A greasy patch with a charged rim poses a double problem: a binder has to cover aromatic and methionine side chains without stranding the neighboring lysines and glutamates away from water or a partner. This was the site presented by the target, an ABM domain-containing protein from Pseudoalteromonas xiamenensis, to a three-helix minibinder of 77 residues. All structures and binding effects here were computed rather than measured, and may be mistaken.

Target sequence: MKPYLEVITFKLKAGVSEQDFYAVHEAFRAFLDAQTGLLYRTLAKHPENETFIDIIYWQSKADIAKVEENFYADARCKALMDIVDSESVVMSQNEIIAQSCNS

Starting binder: MEREELREARERLERHFRGALEFAPESGNPDAYRILEERAEELLEILRENEETLSVEEVEAFRQFFFQLFWRVAASR

Predicted structure:
């Protein structure tokens, strides 16, 4: 199976604090940790603007499809959607063609 | 082989439609269900009209498009 890189950028709705986001995110992280095929995840914040960058390494594209299917029914995912500015969300799923690791 | 893979991709897409429509009444957007249902029906019609010519990749692209639409529509409050 070919591994995939999922990249999601987003901003929070006006009035949502980072502290509120971190609380919602803890539950969402538990949802993600239960998903088959998640290999690595990095959530980052741009230092100068309000953009968050979620980078997820998946074992296969099929694993991303299954996570999306599970996303529709999970209360933790709904809670995340309630605080994210929907107009800001950009998603891509990318074939990994090379990777370097300094161990 | 291609026909079996296409059937599976179509079934995944239909499960995505159902999942989104079940979510939509609980969203903060009163139009979410109508918008998502209308688009799902349009995509199903395209699948039916092009049953012999659509690829697995095109059906999966419909799914990706639909998930992004879901975020745009159902996440609004």
């Amino acid at each position: 199976m070919k591994p995939y890189l999922e990249v999601i950028t987003f901003k929070l709705k006006a009035g949502v604090s980072e502290q509120d986001f971190y609380a919602v995110h803890e539950a969402f992280r538990a949802f993600l940790d239960a998903q088959t095929g998640l290999l690595y995840r990095t959530l980052a914040k741009h230092p100068e603007n309000e953009t968050f960058i979620d980078i997820i390494y998946w074992q296969s594209k099929a694993d991303i499809a299954k996570v999306e299917e599970n996303f529709y029914a999970d209360a933790r995912c709904k809670a995340l959607m309630d605080i994210v500015d929907s107009e800001s969300v950009v998603m891509s799923q990318n074939e990994i063609i090379a990777q370097s690791c300094n161990s | 082989m291609e026909r079996e893979e296409l059937r599976e991709a179509r079934e995944r897409l239909e499960r995505h439609f159902r999942g989104a429509l079940e979510f939509a009444p609980e969203s903060g957007n009163p139009d979410a269900y109508r918008i998502l249902e209308e688009r799902a029906e349009e995509l199903l019609e395209i699948l039916r009209e092009n049953e012999e010519t659509l690829s697995v990749e095109e059906v999966e692209a419909f799914r990706q498009f639909f998930f992004q639409l879901f975020w745009r529509v159902a996440a609004s409050r």

In the starting model, binder helices 1 and 3 lay across target F71, Y72, M81, V84, V89 and M91, with target E68, E69 and K78 at the edges. Each step mutated the working design, meaning the best binder up to that point.

## Step 1: H16Y+G19W+Q68M+A75T

On helix 1, H16 touched target E68, E69 and Y72 and hydrogen-bonded to Y72 and the A65 backbone, while G19 grazed target Y72. On helix 3, Q68 brushed target M91 and A75 rested on target M81. The variant was dropped; it was predicted to bind far worse. No reliable complex emerged, perhaps because the larger rings crowded target Y72.

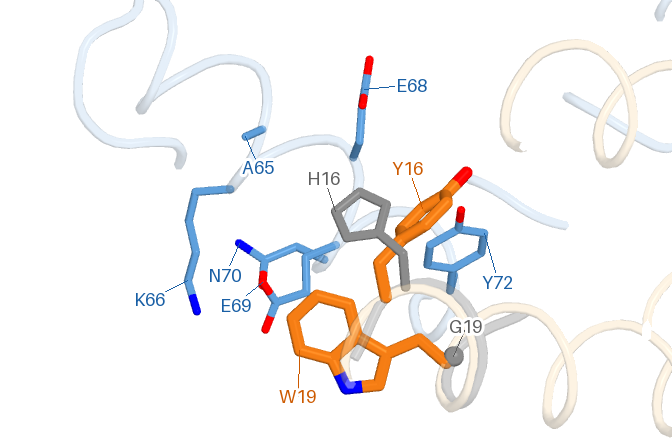
H16Y and G19W laid onto the earlier pose near target A65, E68, E69 and Y72, with old side chains gray, new ones orange and target residues blue. Only one of the repeated predictions is pictured each time, with dashes for its possible hydrogen bonds; some don't hold up in repeat predictions, and the text doesn't count them.

## Step 2: R15P+F66Q

R15 on helix 1 formed a salt bridge with target E69, and F66 on helix 3 just reached target Y72. Taken together, the mutations appeared to disfavor predicted binding strongly. The variant could not be placed with confidence. Proline removed the charge needed for the bridge and probably distorted the helix, though F66Q may also have contributed.

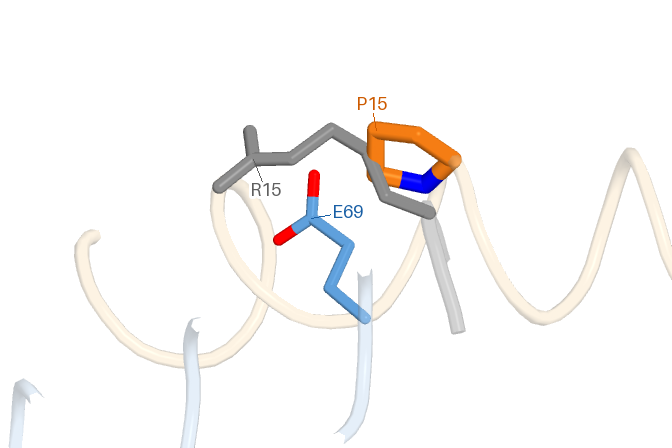
R15P beside target E69, superimposed on the earlier pose.

## Step 3: F23L+R72K

F23 on helix 1 lay against target Y72, K78 and M81, while R72 on helix 3 skimmed target S86 and V89. Against the working design, the pair likely lost on predicted binding, and by a wide margin. Its position on the target was uncertain. Leucine, although hydrophobic, may have lacked the reach and flat face of the ring.

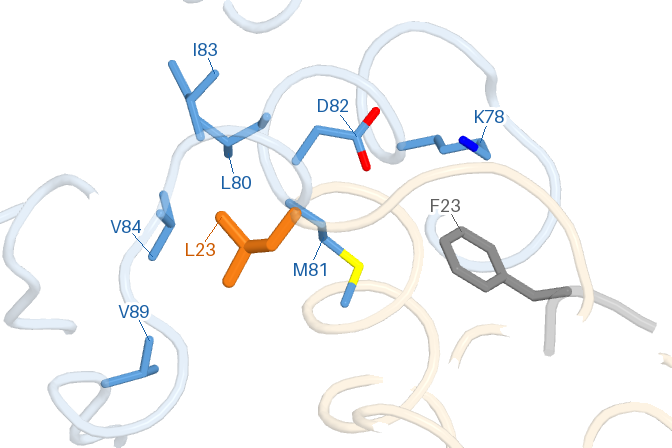
F23L on the earlier pose, with target residues including K78, M81 and V84.

## Step 4: Q64R+F67Y

Both positions lay on helix 3, where Q64 hydrogen-bonded to target Q93 and F67 nestled among target E68, F71, Y72 and M91. By prediction, the variant probably bound much worse. No dependable arrangement was found. The added hydroxyl may have been costly to bury, or arginine may have been a poor fit near target K61.

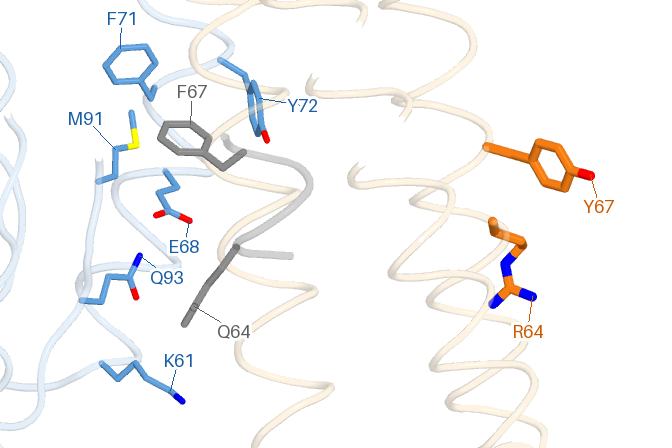
F67Y and Q64R on the earlier pose, among target K61, E68, F71, Y72, M91 and Q93.

## Step 5: R15A+G19E+E26M+W71Y

W71 on helix 3 spanned target F71, M81, V84, V89 and M91. On helix 1, R15 paired with target E69, while G19 and E26 lightly touched target Y72 and K78, respectively. The variant's predicted affinity probably sank far below that of the working design. Its contacts could not be trusted. Tyrosine covers less hydrophobic surface than tryptophan, and losing the R15 charge plausibly added to the cost.

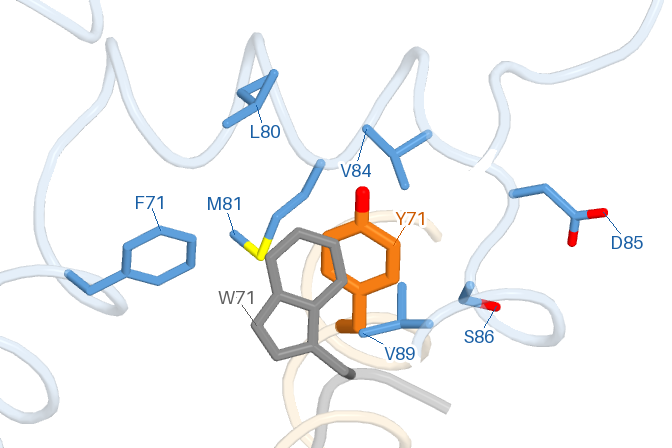
W71Y with target residues including F71, M81, V84 and V89.

## Step 6: L43I+A75G

L43 on helix 2 had no lasting contact with the target, and A75, at the end of helix 3, leaned on target M81. Relative to the working design, predicted binding improved, and both mutations were carried forward.

The backbone of G75 now hydrogen-bonded to target S86, while I43 stayed off the interface. Glycine allows closer approach and more backbone angles than alanine, which may have let the helix end settle against the target. An internal effect of L43I remained possible.

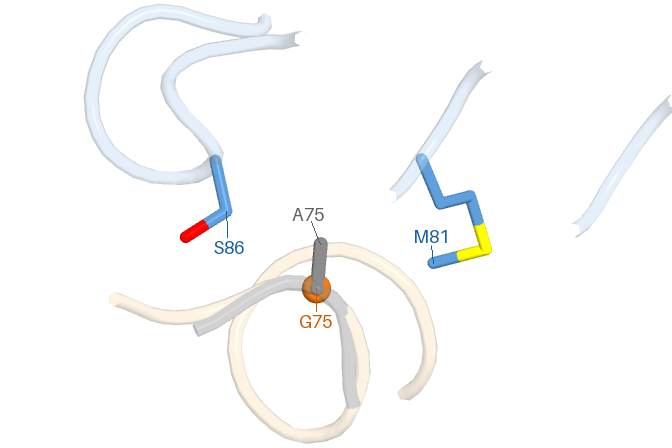
A75G near target M81 and S86.

## Step 7: A20Y+E60S+F66E+F70M

A20 on helix 1 sat against target Y72. On helix 3, F70 met target F71, Y72 and M81, while E60 and F66 grazed target A65 and Y72, respectively. The variant was discarded; it was expected to bind far worse. No convincing complex formed in the model. Tyrosine may have overfilled the space at position 20, and methionine may have replaced the F70 ring poorly.

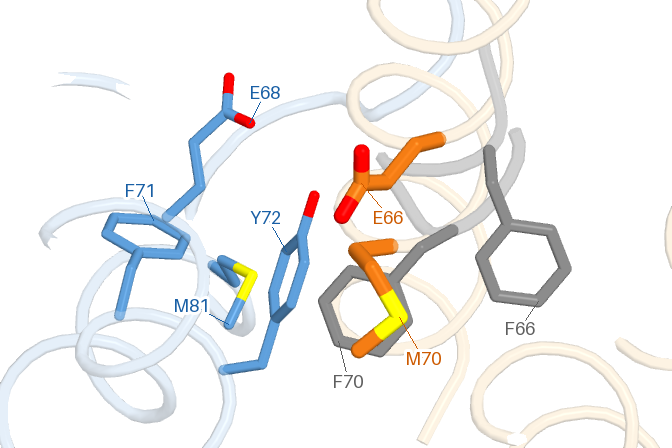
F70M and F66E with target E68, F71, Y72 and M81.

## Step 8: R15N+A20G+F23L+E26K

Along helix 1, R15 bridged to target E69, A20 touched target Y72, F23 covered target Y72, K78 and M81, and E26 brushed target K78. As a set, the mutations appeared to disfavor computed binding heavily. The binding geometry was unresolved. Asparagine and glycine both tend to weaken helices, and K26 might have repelled target K78, but the causes could not be separated.

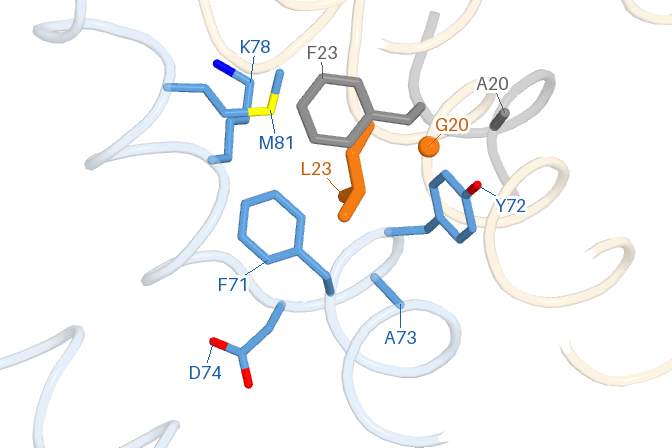
F23L and A20G overlaid on the earlier pose, near target F71, Y72, K78 and M81.

## Step 9: E2A+R77K

E2 on helix 1 made no steady target contact. The backbone of R77, the binder's last residue, hydrogen-bonded to target K13 in the working design. Against that design, the pair likely lost badly on modelled binding. It gave no trustworthy placement. The earlier contacts did not explain so large a loss, since lysine preserved both the backbone and the charge.

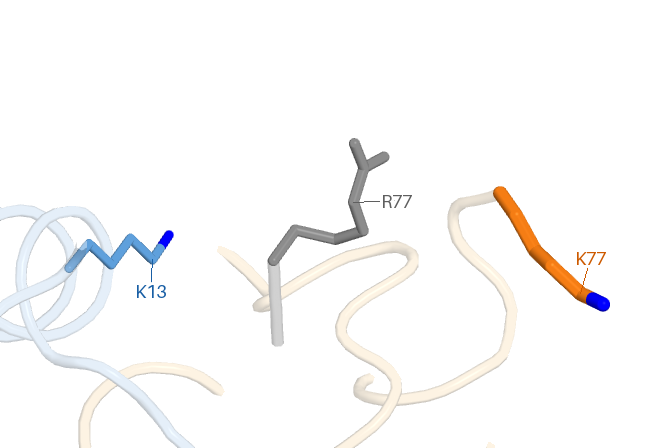
R77K beside target K13, laid onto the earlier pose.

## Step 10: E52G+E57D

Neither E52, in the loop before helix 3, nor E57, within that helix, consistently touched the target. The variant probably bound better, according to the prediction, and became the working design. The new residues also lacked steady target contacts, so the interface offered no explanation. Glycine may have eased the turn between the helices.

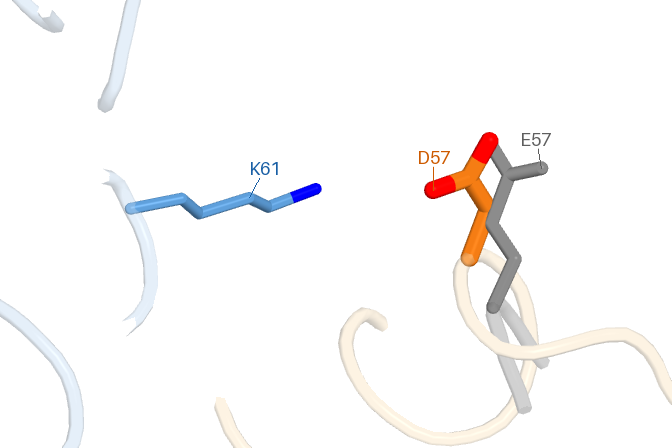
E57D with target K61.

## Step 11: M1S

M1, at the binder's amino terminus, was clear of the target. The variant's computed affinity probably rose above that of the working design, and the mutation was kept. S1 did not engage the target either, but binder Q64 gained a hydrogen bond to target K61. How so distant a mutation might have produced this was unclear.

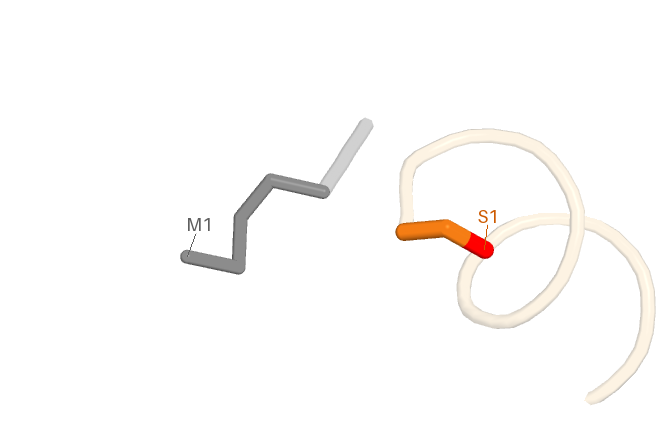
M1S, with no target residue near enough to be drawn.

## Step 12: P25A+S27D+D31E+L54I

P25 and S27 on helix 1, D31 on helix 2 and L54 in a loop all lacked persistent target contacts. Relative to the working design, modelled binding improved, and all four mutations were retained.

D27 now lay against target K78 and formed a salt bridge with it, while the other three stayed off the interface. Pairing with this rim lysine was a plausible source of the gain, although replacing proline may also have steadied helix 1. Neither mutation was tested alone.

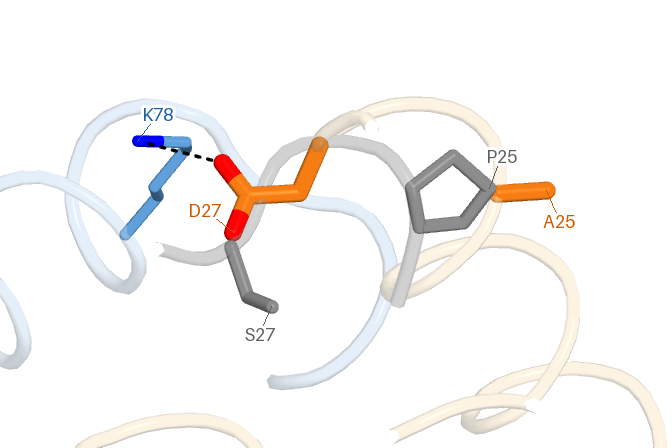
S27D and P25A with target K78.

## Step 13: R3E

R3, near the start of helix 1, had no regular partner on the target. The variant showed no predicted gain and no loss, so it was not adopted. E3 found no partner either, which suggested that the charge reversal lay too far from the site to matter.

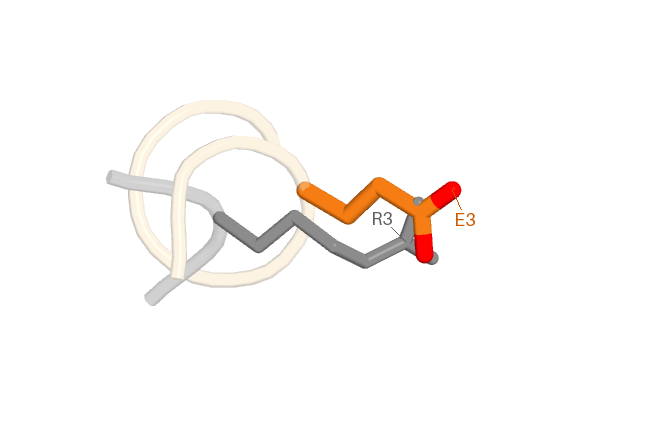
R3E, with no target residue within drawing range.

## Step 14: L47V+S76R

L47 on helix 2 was off the interface, and S76 in the binder's tail grazed target S86. Taken together, the mutations appeared binding-neutral in the prediction, and the working design stood.

R76 formed a salt bridge with target E87, binder R72 gained a hydrogen bond to the target V89 backbone, and V47 made no steady contact. The new polar pairs may have barely repaid the cost of shedding water, or L47V may have offset them.

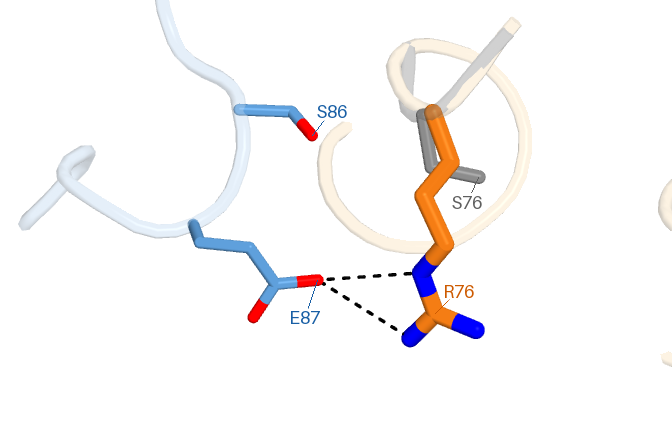
S76R beside target S86 and E87.

## Step 15: A20G+E60S+F66L+F67H

Binder A20 and, more faintly, F66 touched target Y72. E60 by now rested against target K61, and F67 sat among target E68, F71, Y72 and M91. Against the working design, this set likely lost heavily on predicted binding. No credible binding mode remained. A smaller, polar histidine probably suited the hydrophobic center poorly, though the other mutations could have shared the blame.

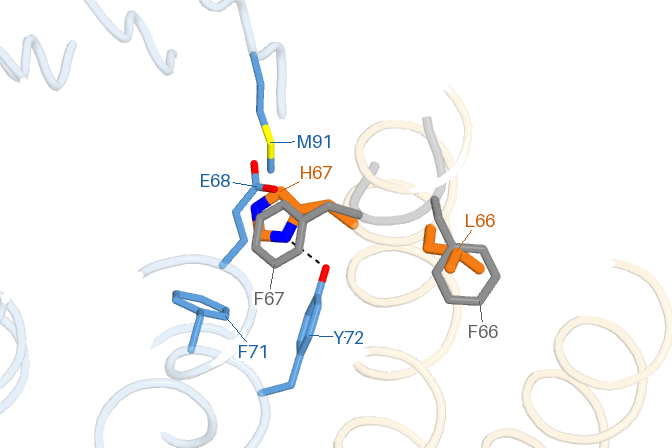
F67H and F66L among target E68, F71, Y72 and M91.

## Step 16: A20N+Q64V

A20 lay against target Y72, and Q64 against target Q93. The variant probably bound far worse, as modelled, and was set aside.

N20 still touched target Y72 and now hydrogen-bonded to it, as did binder H16, while V64 only skimmed target K61 and Q93. The added bonds seemingly could not compensate for the shorter reach of valine, or for placing two weaker helix formers in the binding helices.

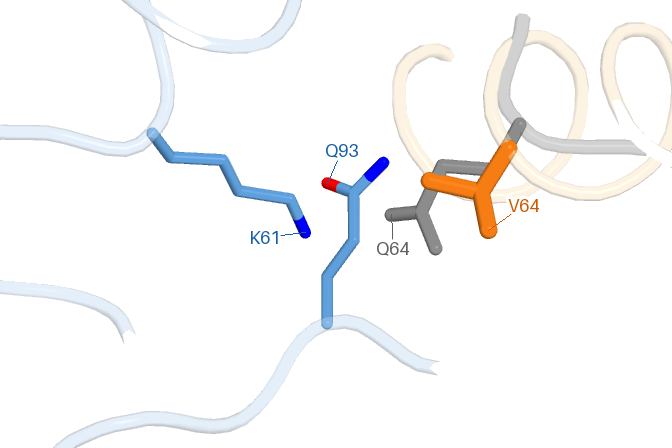
Q64V near target K61 and Q93.

## Step 17: F23L+F66K

F23 covered target Y72, K78 and M81, and F66 made glancing contact with target Y72. The variant's predicted affinity probably fell far below that of the working design. Its placement was too uncertain to interpret. Every variant containing F23L had fared poorly, which pointed to a need for the ring, but so had every replacement of F66, and neither position was mutated alone.

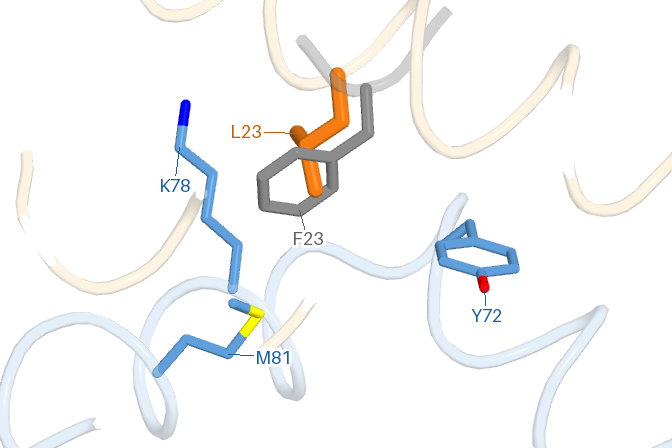
F23L with target Y72, K78 and M81.

## The resulting design

The best design overall came from step 12 and carried M1S+P25A+S27D+D31E+L43I+E52G+L54I+E57D+A75G. It was predicted to bind far better than the start, with a confidently modelled interface.

Final binder: SEREELREARERLERHFRGALEFAAEDGNPEAYRILEERAEEILEILRENEGTISVDEVEAFRQFFFQLFWRVAGSR

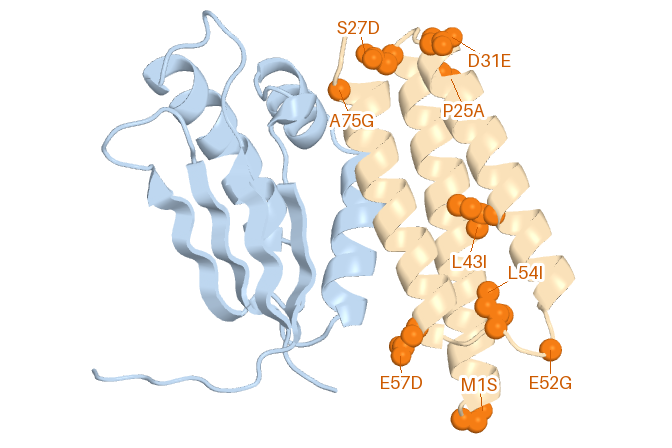
The whole final complex, with the target pale blue, the binder pale orange and side chains that differ from the start as orange spheres.

## What the target wanted

The predictions favored large aromatic side chains at binder F23, F67, F70 and W71, covering the patch around target F71, Y72, M81 and M91. Beside them, a small A20 fitted against target Y72, and H16 hydrogen-bonded to the target A65 backbone.

At the rim, the favored design matched charges, pairing binder R15, R63 and D27 with target E69, E68 and K78, respectively. Binder E60 and Q64 met target K61 and Q93, and G75 offered its backbone to target S86. The predicted gains came from mutations at the edge of the interface or away from it, with the aromatic center intact.

The predictions argued against shrinking those rings or making them more polar, and against replacing binder R15, H16, A20 or F66, although all of that evidence came from combined mutations. They also gave no reason to add polar bonds for their own sake, since new salt bridges and hydrogen bonds accompanied a tie and a large loss as well as gains.